# Minibinder design review: a Mucilaginibacter DUF6438 protein

The target is a DUF6438 domain-containing protein from Mucilaginibacter.

Target sequence: MKYCLMFFTTLIFLAACDKQSRRNNEITKIEIATTGCFGFCQPTVVSVDSSLTYRYWGEKPYFLSSTDSGKNKKLIGYYSAKISQAYWDTLNMKLENINYKRLDTMYNYTVDDESLEVFIHYGHEVKRIRAQSGSLPNGVGEAFYYIIKSYKVVKPAPTKDTFIFESKLKPFPGSDVRDIRFPPPTKKEKED

Starting binder sequence: MKITKEEIRRRLEEQVRRADELEKRGSESGPVIFRFPDGKRSIAVNVEDGRFLMAVRYIEDGKVYRYDPRSFKSIDELVDYIFEYYGELLE

Computed backbone of the complex, before any changes:
């Protein structure tokens, strides 16, 4: 009797310790899309979920920066990877620290910044946020752009697969569509 | 009302500060916009790494359909260019 009680108590402690060693993430999927802008902002979509699947798409920005090389190279096309549990926990912590459930659904006080669309799935709910990049509150913008730029840490591999993303946000038109230079008006140009 | 050279510089300097602040936070800034009274053109300026990218944007049915880009090494060159060529045309 005495040894059976000690044995059951030990098993309960081991189960409790094992349970406490795991982070309990509520978020099941994160998706952030950006339109890019006139300039160096890149149209992108990042999607990552609790299965540790990382998916990325990027398009050519309107201008390529002279510093877009090596570690700063922008990804164009479709990319994928598996991430670590530790990195998934880090992404969850970034969103939890900004209290993502309490955020507004719209931050669009600036004009002509790149647009974002954010989907955060948790339980059976989705938090959807639409924003202009310069309209995001400080800590919030830092968290979202950490996730948008996470490809620099994850270093996903190119893939021929195309992904269907949740966002329907349209990217800013590329420079190769209508990059025609016009001469400036002369100092004597008349108004009509 | 015609835009002044001082107002052009003020808007560009504000954009430099905003772009630098957003970059320090890992975020992105869009352009500053100078609008033409005809509603059919605007000048967009973006800043990165101390460089100025300017484009005259052409607008039809509320959509930008064409760009004429230029670049400048300094704010002084850009202010002078905008004022000299577009100062009598901008709001």
């Amino acid at each position: 009797m005495k040894y059976c009680l000690m044995f059951f108590t030990t098993l309960i402690f081991l189960a409790a310790c094992d349970k406490q060693s795991r982070r309990n993430n509520e978020i099941t999927k994160i998706e952030i899309a950006t339109t890019g802008c006139f300039g160096f902002c890149q149209p992108t979509v990042v999607s990552v979920d609790s299965s540790l699947t990382y998916r990325y798409w990027g398009e050519k920005p309107y201008f390529l920066s002279s510093t877009d090389s090596g570690k700063n190279k922008k990804l164009i096309g479709y990319y994928s990877a598996k991430i670590s549990q530790a990195y998934w926990d880090t992404l969850n912590m970034k969103l939890e620290n900004i209290n993502y459930k309490r955020l507004d659904t719209m931050y669009n006080y600036t004009v002509d910044d790149e647009s974002l669309e954010v989907f955060i799935h948790y339980g059976h709910e989705v938090k959807r946020i639409r924003a202009q990049s310069g309209s995001l509150p400080n800590g919030v913008g830092e968290a979202f752009y950490y996730i948008i730029k996470s490809y620099k840490v994850v270093k996903p591999a190119p893939t021929k697969d195309t992904f269907i993303f949740e966002s329907k946000l349209k990217p800013f038109p590329g420079s190769d569509v209508r990059d025609i230079r016009f001469p400036p008006p002369t100092k004597k140009e008349k108004e009509d | 009302m015609k835009i002044t050279k001082e107002e052009i510089r003020r808007r560009l300097e504000e954009q430099v500060r905003r772009a630098d602040e957003l970059e320090k936070r890992g975020s992105e800034s869009g352009p500053v916009i100078f609008r033409f009274p005809d509603g059919k053109r605007s000048i967009a300026v973006n800043v990165e790494d101390g460089r100025f990218l300017m484009a005259v944007r052409y607008i039809e049915d509320g959509k930008v359909y064409r760009y004429d880009p230029r670049s400048f090494k300094s704010i002084d060159e850009l202010v002078d260019y905008i004022f000299e060529y577009y100062g009598e045309l901008l709001e």

All structures and binding effects described here are computed, and none is measured.

## The binder's fourth strand

Trial 1, Y67L, is predicted to strengthen binding greatly. On the binder's fourth strand, Y67 lies against target F38, Y62 and F172, whereas leucine meets target I180 and F182 in a shifted pose. Binder R57 now reaches target F38, and binder R66 moves from target F182 to Y62. The smaller hydrophobic side chain may let the whole sheet settle better. The swap enters the parent sequence, the best design so far, on which each new trial is built and judged.

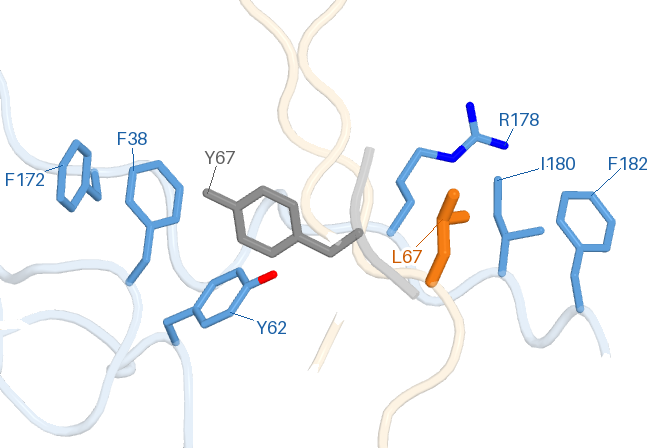
Y67L near target F38, Y62, F172, I180 and F182, with the old side chain gray, the new one orange and target residues blue. Here and below, any dashes link polar atoms that lie close in one sampled model; the description keeps to bonds found in a majority of the models.

## The first helix and its adjoining loop

In trial 2, E28H makes the modelled interaction weaker. The binder's loop glutamate forms a salt bridge with target K149 and a backbone hydrogen bond to S133. Histidine rests against target C41, S133 and Y145 but makes neither bond, and binder R18 and G30 lose their links to target D113. The negative charge probably helps hold this loop in place.

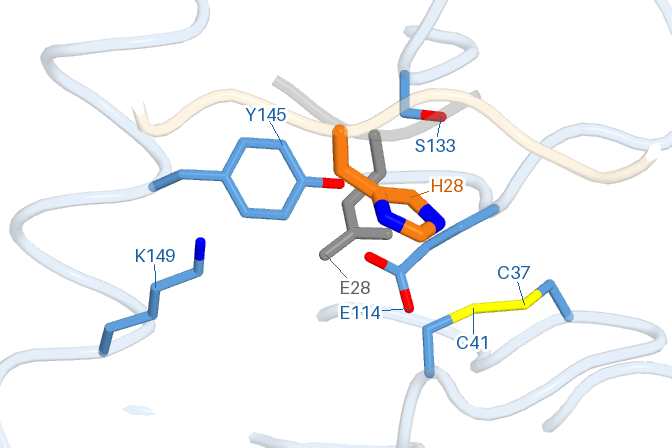
E28H beside target C41, S133, Y145 and K149.

Trial 3, R18K, is predicted to be deleterious. Either side chain on the binder's first helix forms a salt bridge with target D113, so the contacts do not explain the loss. Arginine's broader charged group may offer better geometry.

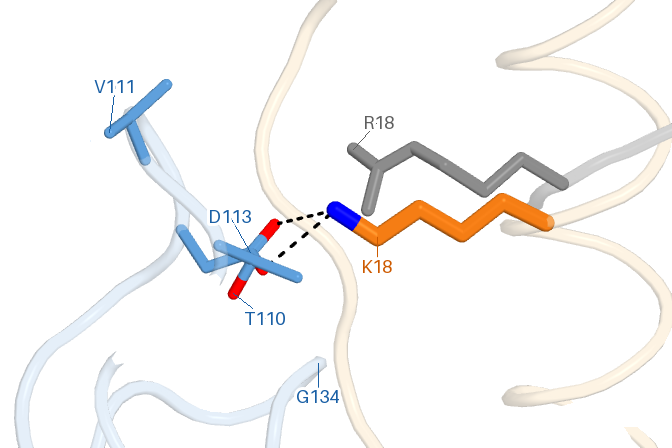
R18K with target T110, V111, D113 and G134.

The S27M swap in trial 4 is predicted to be beneficial. Serine in the binder's loop hydrogen-bonds to the backbone of target S133, while methionine lies against L136, G141 and Y145. Binder R25 also gains a salt bridge with target E142. A flexible nonpolar chain plausibly suits this patch, though the gain may not be wholly local. M27 is carried forward.

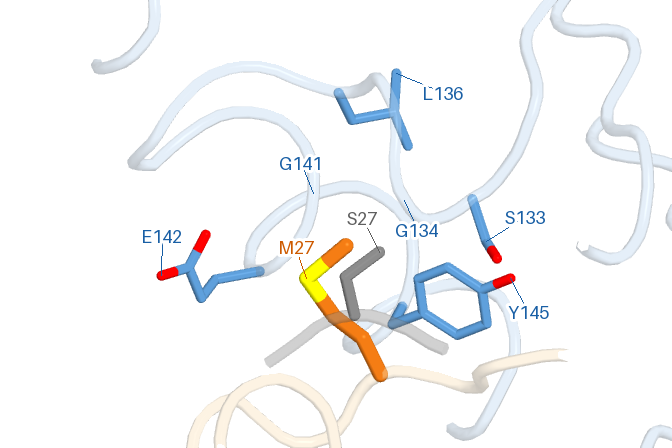
S27M among target S133, L136, G141 and Y145.

## Near the target's proline-rich tail

Trial 5 makes L89D, which is predicted to be neutral. Leucine on the binder's second helix only grazes target P185, and aspartate finds no lasting partner, so there seems little to lose here. The parent sequence keeps L89.

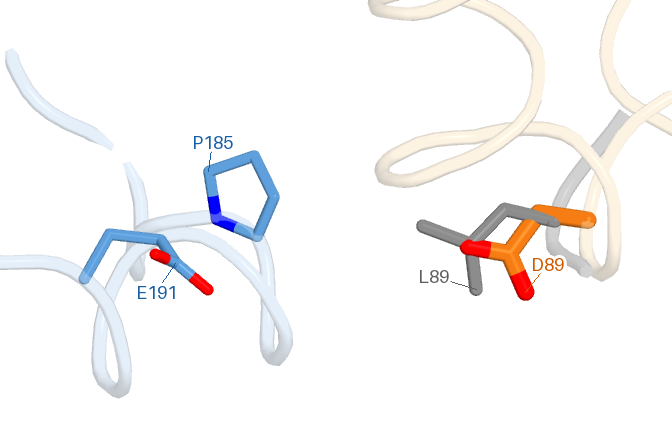
L89D near target P185 and E191.

With V56L in trial 6, the modelled interaction is essentially unchanged. Valine on the binder's third strand just brushes target F38, and the longer leucine reaches F182. The new contact brings no evident advantage, and the swap is not kept.

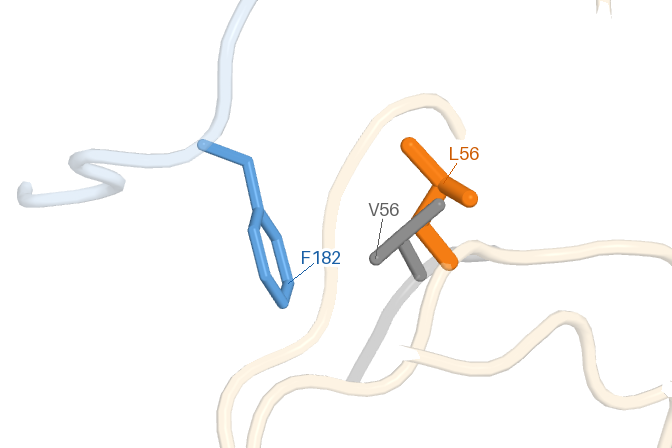
V56L next to target F182.

## The binder's loops

Trial 7, M27W, is predicted to weaken binding severely. Tryptophan retains methionine's partners, spreads onto target P137, N138 and E142, and hydrogen-bonds to the backbone of G141. However, binder L22 leaves target G134, and binder R25 loses its salt bridge with target E142. The rigid ring seems to make its extra contacts at the expense of the first helix.

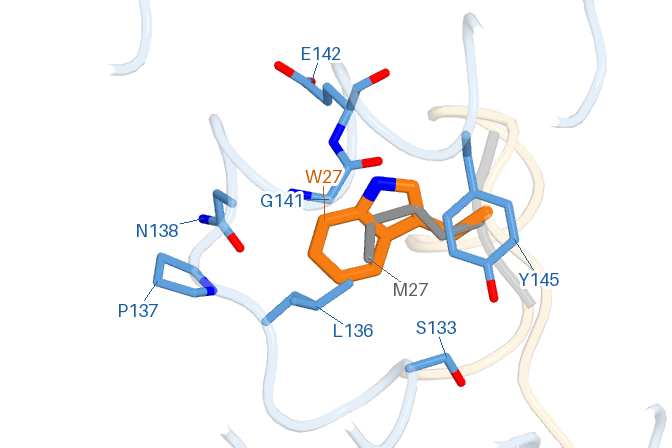
M27W with target L136, P137, N138, G141, E142 and Y145.

The modelled interaction gets stronger with N46P in trial 8. Asparagine in this binder loop touches target F40 and hydrogen-bonds to the backbone of F38. Proline gives up that bond and sits against target G39, F40 and F63. Its compact ring probably fits the aromatic patch and may stiffen the loop. P46 joins the parent sequence.

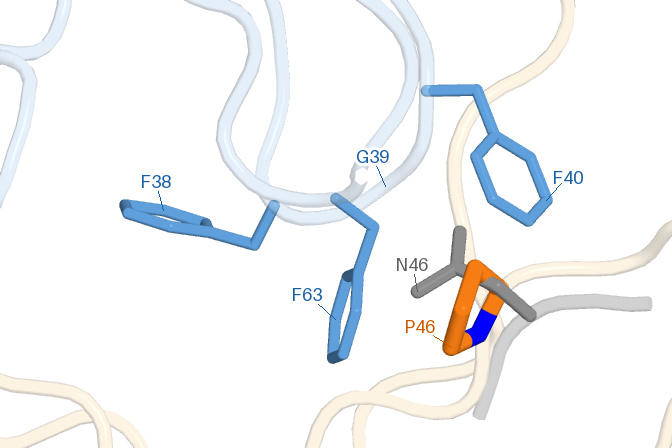
N46P beside target F38, G39, F40 and F63.

In trial 9, P69A is predicted to be harmful. The proline after the binder's fourth strand touches target D179, whereas alanine meets F182 and forms a backbone hydrogen bond with R181. The pose shifts, and binder P31 parts from target C37 and G39. Freeing this backbone may therefore disturb the fit elsewhere.

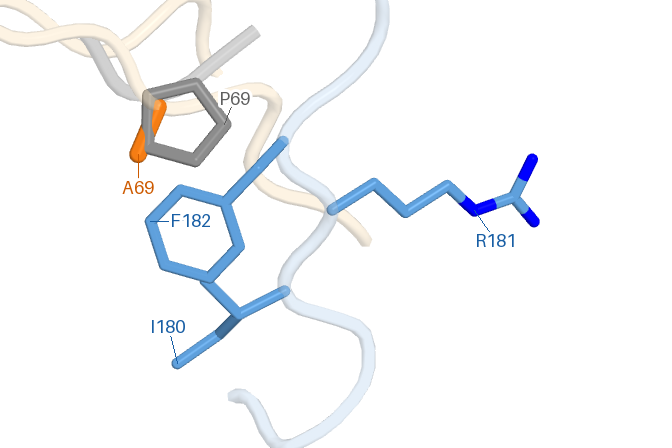
P69A near target I180, R181 and F182, with the old binder overlaid on the new pose.

P46F, in trial 10, is predicted to weaken binding. Phenylalanine keeps proline's partners and adds target F38, but binder P31 loses target G39, and binder R66 loses its hydrogen bond to target Y62. This suggests that shape or backbone restraint matters more here than added hydrophobic surface.

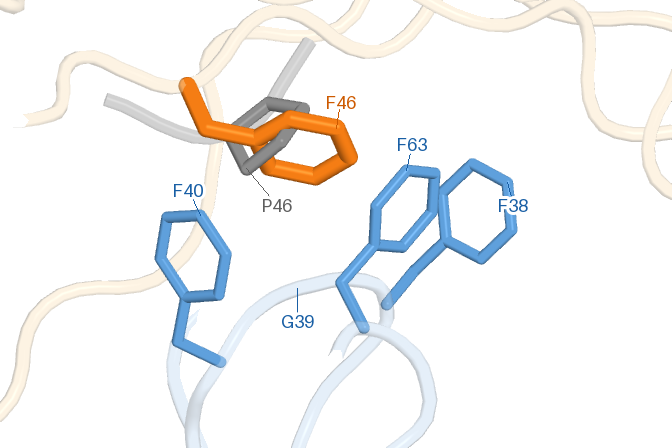
P46F among target F38, G39, F40 and F63.

## Across the binder's sheet

Trial 11, L53I, is predicted to be harmless. Both isomers on the binder's third strand touch target F40, and isoleucine also reaches F63. Either seems adequate beside these rings, and the parent sequence retains leucine.

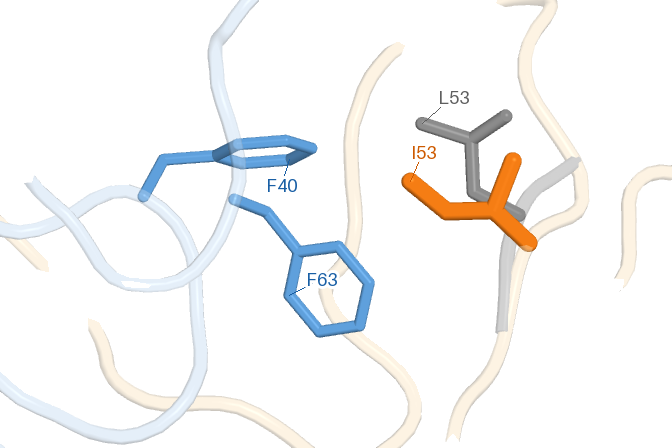
L53I beside target F40 and F63.

The V32R swap in trial 12 is predicted to be neutral. Neither residue on the binder's first strand makes a persistent contact with the target, which likely explains why the added charge matters little. V32 stays.

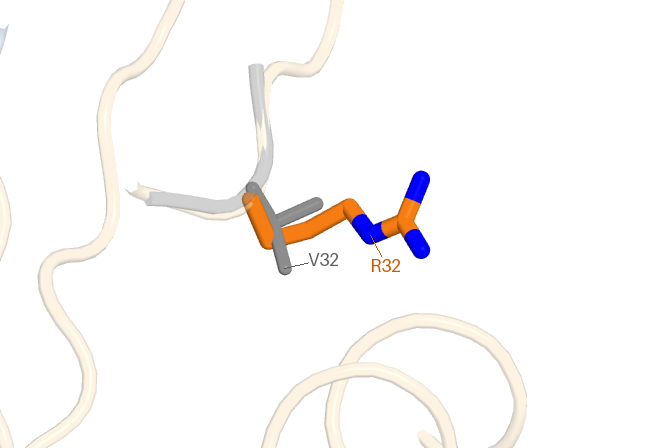
V32R, with no target residue close enough to be drawn.

With R66W in trial 13, the modelled interaction gets much weaker. Arginine on the binder's fourth strand lies along target Y62 and hydrogen-bonds to its backbone. Tryptophan contacts target F38, Y62 and F172 but loses that bond, while binder P31, E48 and L53 separate from target G39, S66 and F40, respectively. Binder Y67 originally touched the same aromatic residues, suggesting that a large ring here seats the rest of the binder poorly.

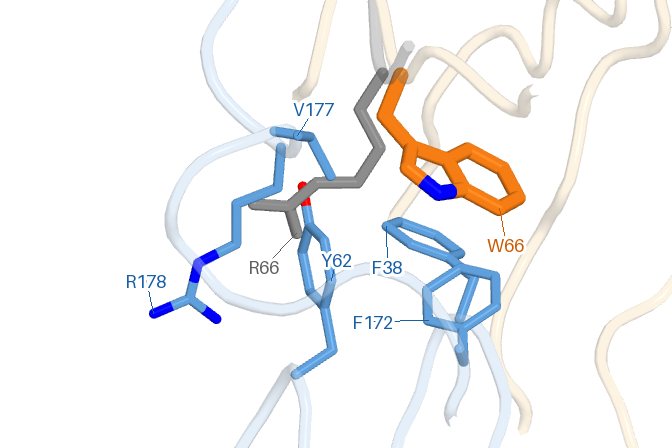
R66W near target F38, Y62 and F172, with the old binder overlaid on the new pose.

## The loops facing target S133 and S65

Trial 14, M27S, is predicted to leave binding about the same. Restoring serine recovers the hydrogen bond to the backbone of target S133 and keeps contact with Y145, while giving up L136 and G141. Methionine's earlier advantage is not evident now that the binder carries P46, and the contacts do not clearly say why. The parent sequence keeps M27.

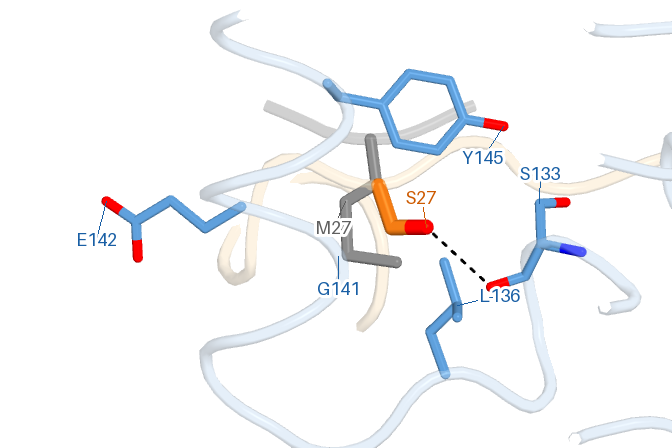
M27S among target S133, L136, G141 and Y145.

In trial 15, G30N is predicted to be deleterious. The binder's loop glycine bonds through its backbone to target D113. Asparagine hydrogen-bonds to target D113, S133 and the backbone of E114, but binder E28 loses its hold on those last two residues. The new side chain may compete with its neighbour or strain a turn suited to glycine.

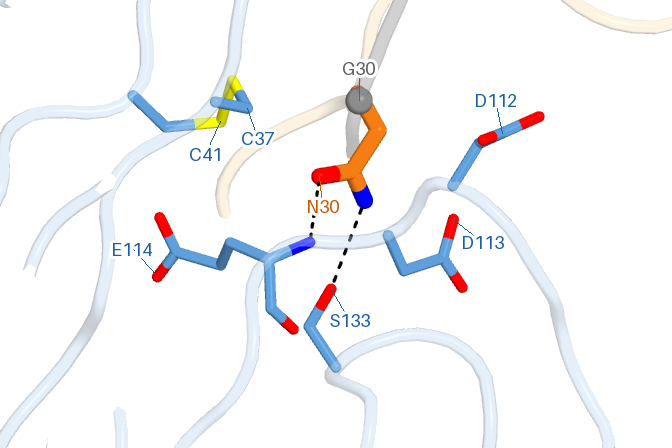
G30N with target D112, D113, E114 and S133.

Trial 16, E48V, is predicted to weaken binding. Glutamate in this binder loop touches target F40 and hydrogen-bonds to S65 and S66. Valine contacts target F40 and F63, but its side chain cannot form such bonds. The pose shifts, drawing binder P31 and P46 off target G39, so the polar contacts probably anchor this edge.

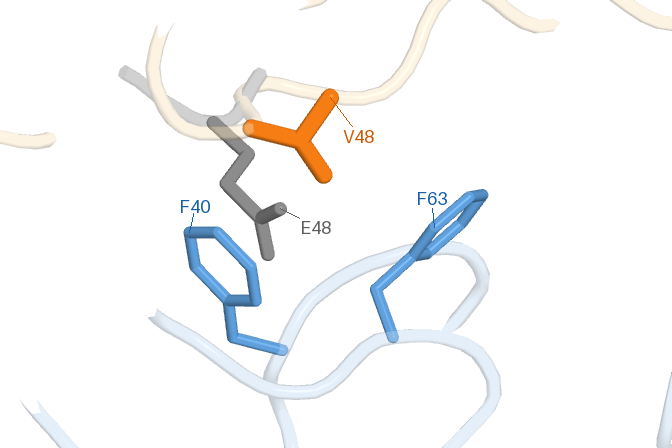
E48V near target F40 and F63, with the old binder overlaid on the new pose.

## The whole interface

The best design carries Y67L, S27M and N46P. It is predicted to bind far more strongly than the starting binder, and its interface is modelled with confidence.

Final binder sequence: MKITKEEIRRRLEEQVRRADELEKRGMESGPVIFRFPDGKRSIAVPVEDGRFLMAVRYIEDGKVYRLDPRSFKSIDELVDYIFEYYGELLE

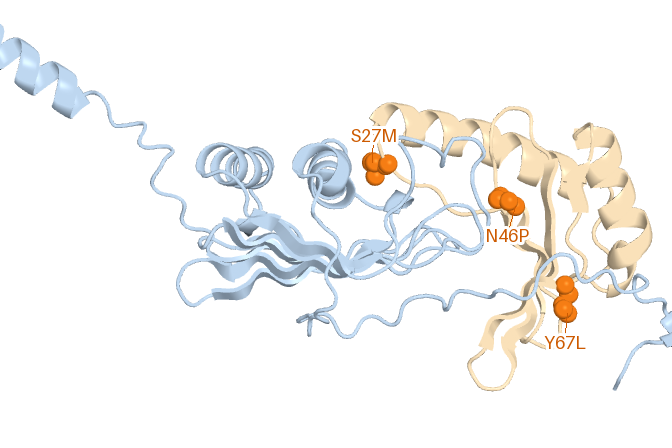
The final complex, with the target pale blue, the binder pale orange and the side chains changed by Y67L, S27M and N46P as orange spheres.

The predictions favor modestly sized nonpolar side chains against the target's aromatic residues: leucine at binder position 67 against target F182, proline at 46 against target G39, F40 and F63, and leucine or isoleucine at 53 against target F40. Binder position 27 accepts methionine near target Y145, although serine does about as well once P46 is present.

They also favor keeping the polar anchors: binder R18 with target D113, binder E28 with target K149, binder E48 with target S65 and S66, and binder R66 with the backbone of target Y62. In the binder's loops, glycine is preferred to asparagine at 30, and proline to alanine at 69.

The predictions argue against tryptophan at binder positions 27 and 66, phenylalanine at 46 and tyrosine at 67. These rings make broad local contact, but apparently at a cost to the surrounding interface.